# An antibody against the helix and strand of a UPF0102 protein

This site on the UPF0102 protein SAMN06265827_12013, from Halobacteroidaceae, posed a problem of mixed chemistry. Along a helix and a neighbouring strand, leucines and isoleucines lay among glutamates and lysines. A binder had to cover the hydrocarbon while leaving charged groups and exposed backbone with water or another polar partner.

Target sequence: MDTRSLGRMGEELAKLFLEKEGYQIIEENFWCRYGEIDLIALQKDYLVFIEVKLSSNKSYMNPQEKVDYRKQKKLEQVARYYLSNKQVESDFRFDVVAISGDKRDREIELFKNAFYC

Starting antibody Fv: VH: EVQLLESGGGLVQPGGSLRLSCAASGFTFDDYAMSWVRQAPGKGLEWVSSIHALLDLIYYADSVKGRFTISRDNSKNTLYLQMNSLRAEDTAVYYCARGSGPSGSSLSDLEVWGQGTTVTVSS VL: QAVLTQPASLSASPGASASLTCTLRSGFNVSRYFIYWYQQKPGSPPQYLLRYFSDSNKQQGSGVPSRFSGSKDASANAGILLISGLQSEDEADYYCMIWNNQRRVFGGGTKLTVL

A model of the two together, with the target as the first chain:
Amino acid sequence: MDTRSLGRMGEELAKLFLEKEGYQIIEENFWCRYGEIDLIALQKDYLVFIEVKLSSNKSYMNPQEKVDYRKQKKLEQVARYYLSNKQVESDFRFDVVAISGDKRDREIELFKNAFYC
Amino acid sequence: EVQLLESGGGLVQPGGSLRLSCAASGFTFDDYAMSWVRQAPGKGLEWVSSIHALLDLIYYADSVKGRFTISRDNSKNTLYLQMNSLRAEDTAVYYCARGSGPSGSSLSDLEVWGQGTTVTVSS
Amino acid sequence: QAVLTQPASLSASPGASASLTCTLRSGFNVSRYFIYWYQQKPGSPPQYLLRYFSDSNKQQGSGVPSRFSGSKDASANAGILLISGLQSEDEADYYCMIWNNQRRVFGGGTKLTVL
């Protein structure tokens, strides 16, 4: 299984997990001139911008350390572009879905408000 | 070439049981969420149940919860619906359906349908 | 109280346009849902037509003619299926659906007659 196939499987797992948690996914792999974001969803009164992180090993790092500062800035730019050009008015936040392990011991963790801009 | 073929319908008395099957071909069955949707004679569509390929997620409509059990056998590319404690209002054509993507998420749902199998619950 | 309400029937002439509505119950905001549309001809299973969230977020079903399109009317809290250039083969039942809280919810259907 190549890296792109693993990335696609991780995003599918994240979508199913998030939908079970009450998220409604409205965009996947959204791209604009400022960058891309893995998933965009509605949850309660929030527009949620979601980064999916895959790891073969479990991590003891906190959520901010899983998405580096440069990526956080890109995600902020994508979010601002999306908010300015879409008809959904909402408070917004950034979440991280961390997927670790393999098929037999997979763990999925959701970090709401994983970083602030 | 994606095909879904339902079977197992028939006439059954109230309180009885039936097991429906949906044979799938033309795609990698293991990767797709599958659903059952029914239609009573002269009535509209009613979602019955879904089983996801990932995370072992199963969902039921309130009208069938506790009486129906959805399952799949990936080695046989077959979806099942075990229907117990059948009632007259369960009389319908039962369709199996698949989403267009590998996950069956809210973005890709109920896009490919079988021909249906008829269940009649009558004394 | 039904979550999705569709008129039971609608008639339109060949070559004209038909606008089929799918109204969400109070407490649901149409702007927050994909609206899925299905066509069903007598004796046949339903066929997927399209889904619509916004003009920048929509999908046409495989092989579905471009004369079928989706939109929303926010003031009516409704999804809309527009069929332009009506043909006799468009005579069918049309269902809308939303995905709500892991449940698939259908409207009651509209029978379109082309006369």

Every structure and change in binding described here was computed, and none was measured. HC and LC mark the binder's heavy and light chains, each numbered sequentially.

## The helix face and the flanking loops

Valine in place of both HC Leu54 and HC Leu55 made the binder far less sticky toward the target in the prediction. These CDR-H2 leucines had together covered target Glu12, Leu13, Leu16, Phe17 and Ile108. The variant had no reliable pose, but shorter side chains may have fallen short of this largely hydrophobic patch.

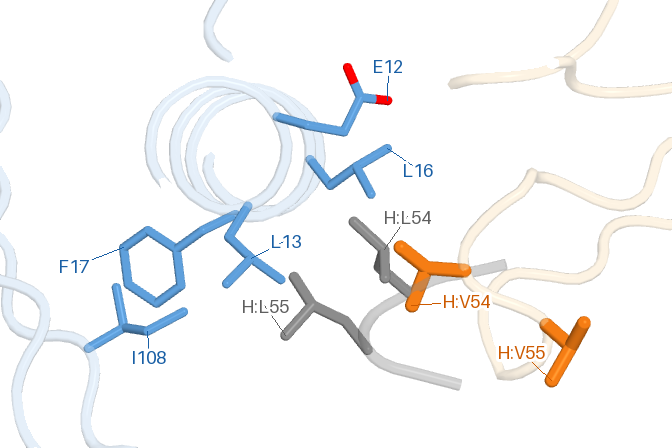
Valine in place of HC Leu54 and Leu55 near target Leu13, Leu16 and Phe17, with old side chains gray, new ones orange and target residues blue. Each close-up shows one of several predicted models, with close polar atoms joined by dashes; the text follows the consensus of the predictions, so the two can differ.

With lysine in place of LC Arg32 and isoleucine in place of LC Ser56, the predicted interaction suffered badly. The arginine had rested on target Leu42 and hydrogen-bonded to the Lys44 backbone, while the serine had bonded to target Lys86. Both polar links were plausibly at risk, although the new contacts could not be established.

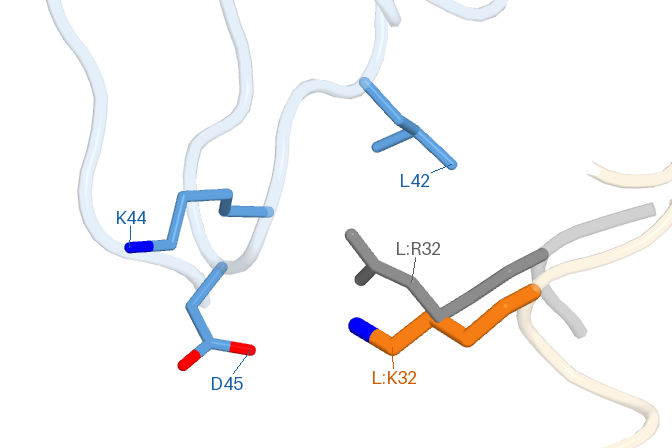
Lysine in place of LC Arg32, with target Leu42, Lys44 and Asp45.

Aspartate in place of HC His52 and asparagine in place of HC Leu54 were expected to lower affinity sharply. Both original residues had touched target Leu16. No dependable complex emerged, perhaps because small polar groups made poor partners for that leucine.

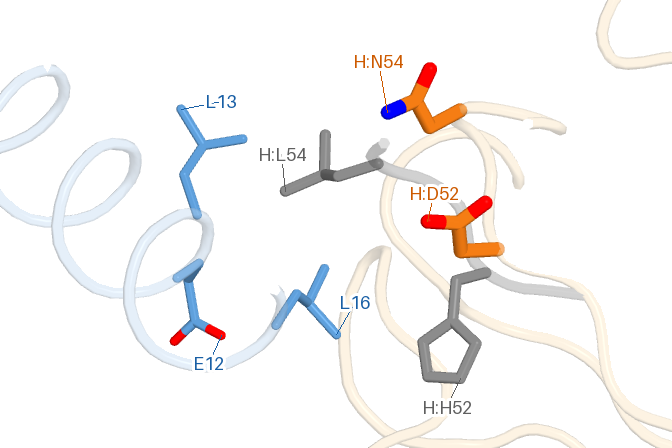
HC Asp52 and Asn54 overlaid on the earlier pose, with target Glu12, Leu13 and Leu16.

With isoleucine in place of HC Leu54 and glutamine in place of HC Pro102, predicted binding was greatly reduced. The proline had only grazed target Glu12, and the variant's placement was uncertain. Isoleucine preserved hydrophobicity, so its different branching or the loss of proline's rigidity may have mattered.

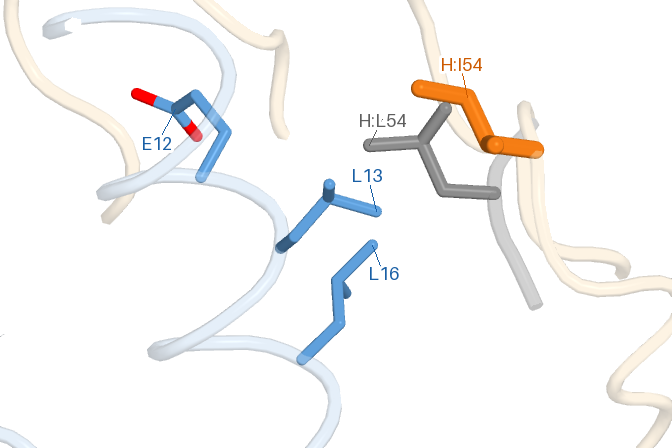
HC Ile54 overlaid on the earlier pose, with target Glu12, Leu13 and Leu16.

The model estimated that proline in place of HC Tyr59 and arginine in place of LC Asn57 greatly diminished binding. The tyrosine had brushed target Lys20, and the asparagine had hydrogen-bonded to the target's Ile26 backbone. Proline could have distorted CDR-H2, or arginine overshot that bond, but no trustworthy pose showed which.

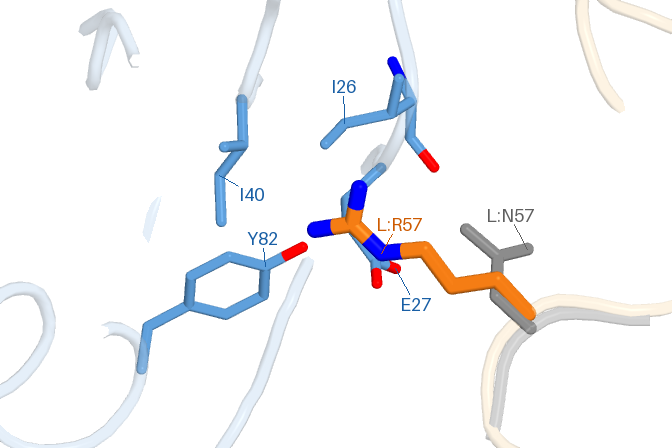
LC Arg57 overlaid on the earlier pose, with target Ile26 and Glu27.

Arginine in place of HC Leu57 and tyrosine in place of LC Ser31 were predicted to be highly detrimental relative to the running best. The leucine had lain against target Lys20, whereas the serine had no regular partner. Repulsion between arginine and that lysine was one possible cause, though the geometry remained unresolved.

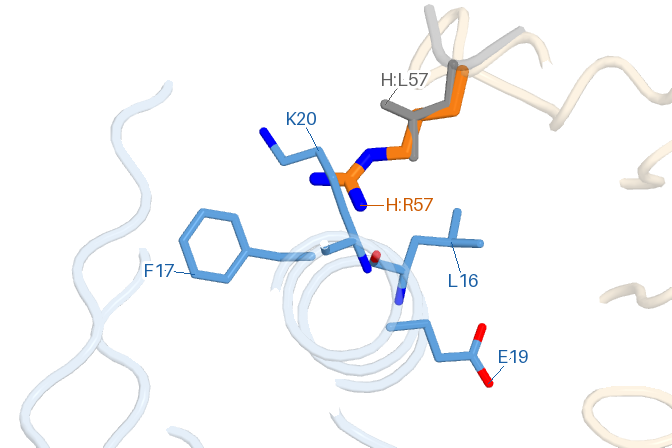
HC Arg57 overlaid on the earlier pose, with target Leu16, Glu19 and Lys20.

## The CDR3 loops and their neighbours

Asparagine in place of HC Ser105 and isoleucine in place of LC Phe34 left the modelled binder less sticky. The asparagine lost serine's contact with target Lys15, and the isoleucine merely skimmed target Gln24 and Ile25, whereas the ring had covered Ile26. Nearby, HC Ser106 gave up its hydrogen bonds to target Glu19 and bonded to Glu28. The starting design remained the running best.

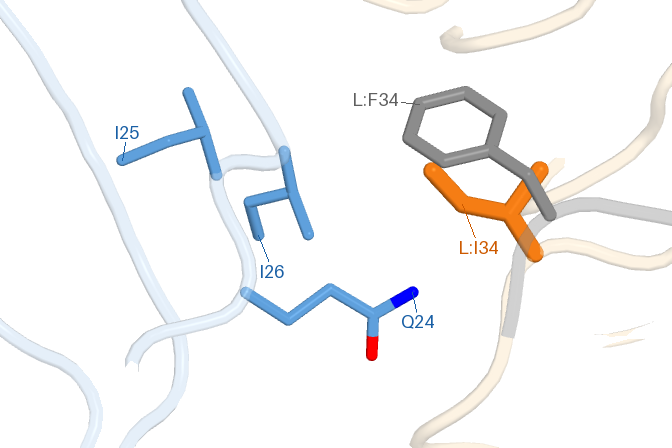
Isoleucine in place of LC Phe34, with target Gln24, Ile25 and Ile26.

With leucine in place of both HC Phe29 and LC Gln102, the predicted interaction benefited, and both edits were carried forward. HC position 29 made no lasting target contact either way. LC Leu102 traded glutamine's hydrogen bond to the target's Glu19 backbone for packing against Glu19 and Lys20, whose hydrocarbon stems may have suited it.

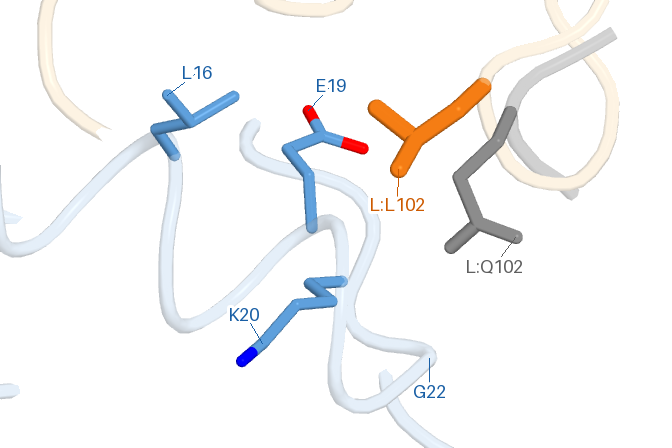
Leucine in place of LC Gln102, with target Glu19 and Lys20.

Histidine in place of HC Asp109 and glutamine in place of LC Arg104 were expected to raise affinity, and both joined the running best. Neither position engaged the target consistently before or after, and the CDR-H2 leucines lost contacts with target Leu13, Phe17 and Lys20. The contacts did not explain the gain.

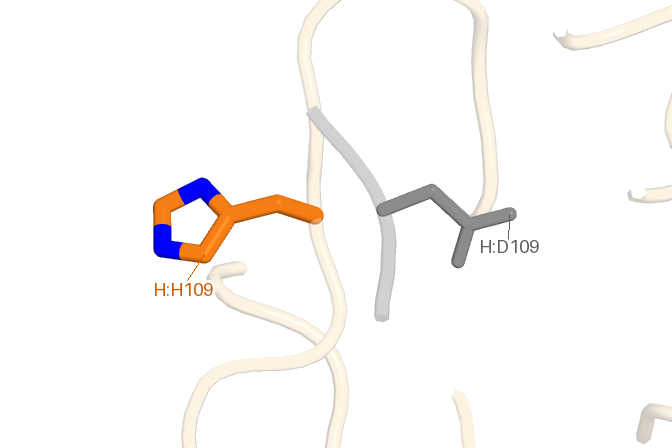
Histidine in place of HC Asp109, with no target residue near enough to draw.

With glutamine back in place of LC Leu102 and arginine in place of LC Gln104, computed binding was reduced. The glutamine scarcely reached target Glu19 and Lys20, and the arginine found no steady partner. Since the HC edits stayed, at least one of the two earlier LC edits had apparently helped, and both were retained.

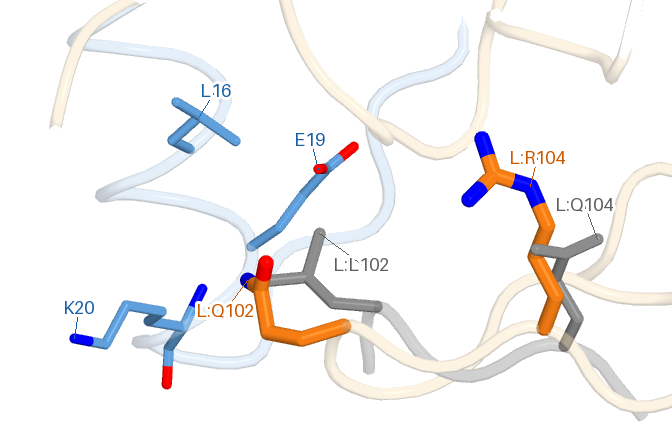
Glutamine in place of LC Leu102 and arginine in place of LC Gln104, with target Glu19 and Lys20.

## Across the helix and strand to the rim

The model estimated that leucine in place of both HC Pro102 and HC Ser106 severely diminished binding. The proline had by then settled against target Glu12, which its replacement only brushed. HC Leu106 kept a backbone hydrogen bond to target Glu19 and packed against Glu19 and Gln24, but lost the hydroxyl's bonds to Glu19 and the Ile25 backbone. Packing may have been poor compensation.

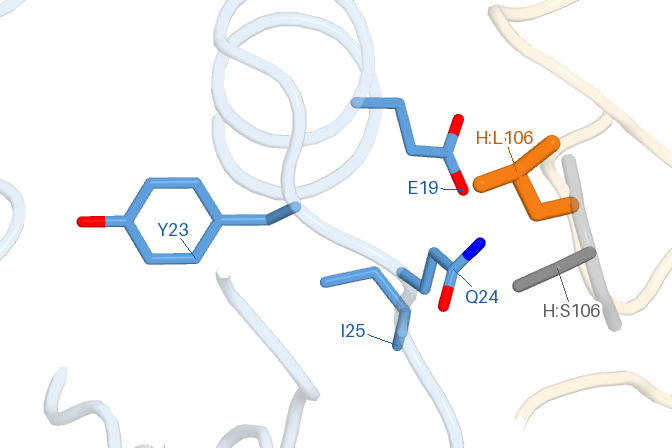
Leucine in place of HC Ser106, with target Glu19, Gln24 and Ile25.

Tyrosine in place of HC Leu107 and lysine in place of LC Leu102 were predicted to be very harmful relative to the running best. The HC leucine had lain along target Ile25 to Glu28, and the LC leucine against Glu19 and Lys20. Without a convincing pose, crowding at the strand and misplaced charge at the helix remained conjectures.

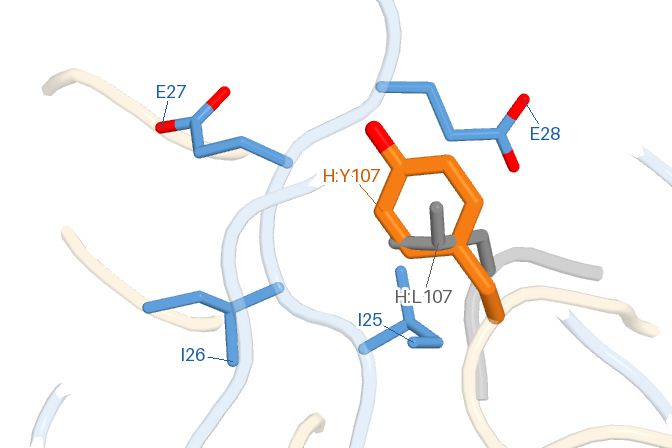
Tyrosine in place of HC Leu107, with target Ile25 to Glu28.

Tyrosine in place of HC His52 and arginine in place of LC Ser56 rendered the modelled binder stickier, and both were kept. Tyrosine maintained contact with target Leu16, while arginine lay against target Asn85 and Gln87 instead of Lys86, perhaps helped by its reach. The CDR-H2 leucines regained target Leu13, Phe17 and Lys20, although HC Ser106 lost its side-chain bond to Glu19.

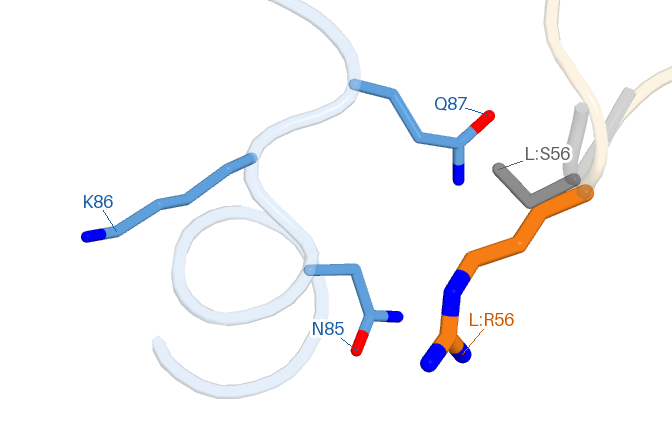
Arginine in place of LC Ser56, with target Asn85, Lys86 and Gln87.

With tryptophan in place of LC Asn101 and asparagine in place of LC Leu102, the predicted interaction suffered. Tryptophan exchanged a hydrogen bond to the target's Glu19 backbone for contact with Gly22. The new asparagine, shorter in hydrocarbon, did not sustain leucine's packing against target Leu16, Glu19 and Lys20.

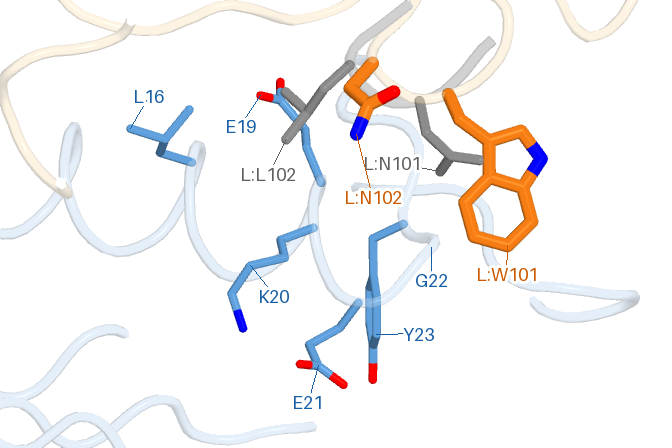
Tryptophan in place of LC Asn101 and asparagine in place of LC Leu102, with target Glu19, Lys20 and Gly22.

Asparagine in place of HC Ser105 and methionine in place of LC Phe34 were expected to lower affinity steeply. The serine had fitted against target Lys15, Glu19 and Ile25, and the ring against Ile26. The variant could not be placed reliably. Added bulk or the missing ring might have been responsible, but these positions were never edited separately.

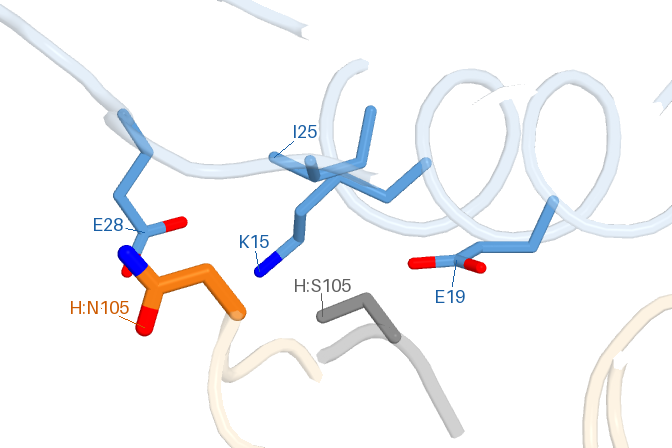
HC Asn105 overlaid on the earlier pose, with target Lys15, Glu19 and Ile25.

## The interface as a whole

The best design overall carried HC Leu29, Tyr52 and His109 with LC Arg56, Leu102 and Gln104. It was predicted to bind far better than the start, with a confidently modelled interface.

Final sequence: VH: EVQLLESGGGLVQPGGSLRLSCAASGFTLDDYAMSWVRQAPGKGLEWVSSIYALLDLIYYADSVKGRFTISRDNSKNTLYLQMNSLRAEDTAVYYCARGSGPSGSSLSHLEVWGQGTTVTVSS VL: QAVLTQPASLSASPGASASLTCTLRSGFNVSRYFIYWYQQKPGSPPQYLLRYFSDRNKQQGSGVPSRFSGSKDASANAGILLISGLQSEDEADYYCMIWNNLRQVFGGGTKLTVL

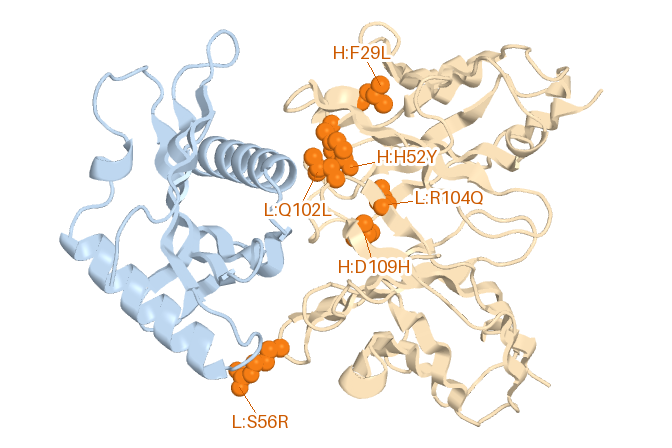
The final complex, with the target pale blue, the binder pale orange and side chains differing from the start as orange spheres.

Because edits came in pairs, preferences at single positions remained inferences. On the target helix, the predictions favored leucines at HC 54, 55 and 57 and LC 102, with an aromatic ring at HC 52 against target Leu16. Between target Glu19 and the strand, they favored small serines at HC 105 and 106, and over target Ile26 they favored HC Leu107 and LC Phe34. LC Arg32, Asn57 and Asn101 supplied hydrogen bonds to the target backbone, while the long LC Arg56 reached the polar rim. The predictions argued against shortening the leucines or making them polar, enlarging those serines, removing the ring at LC 34, and replacing the partners of the target's backbone.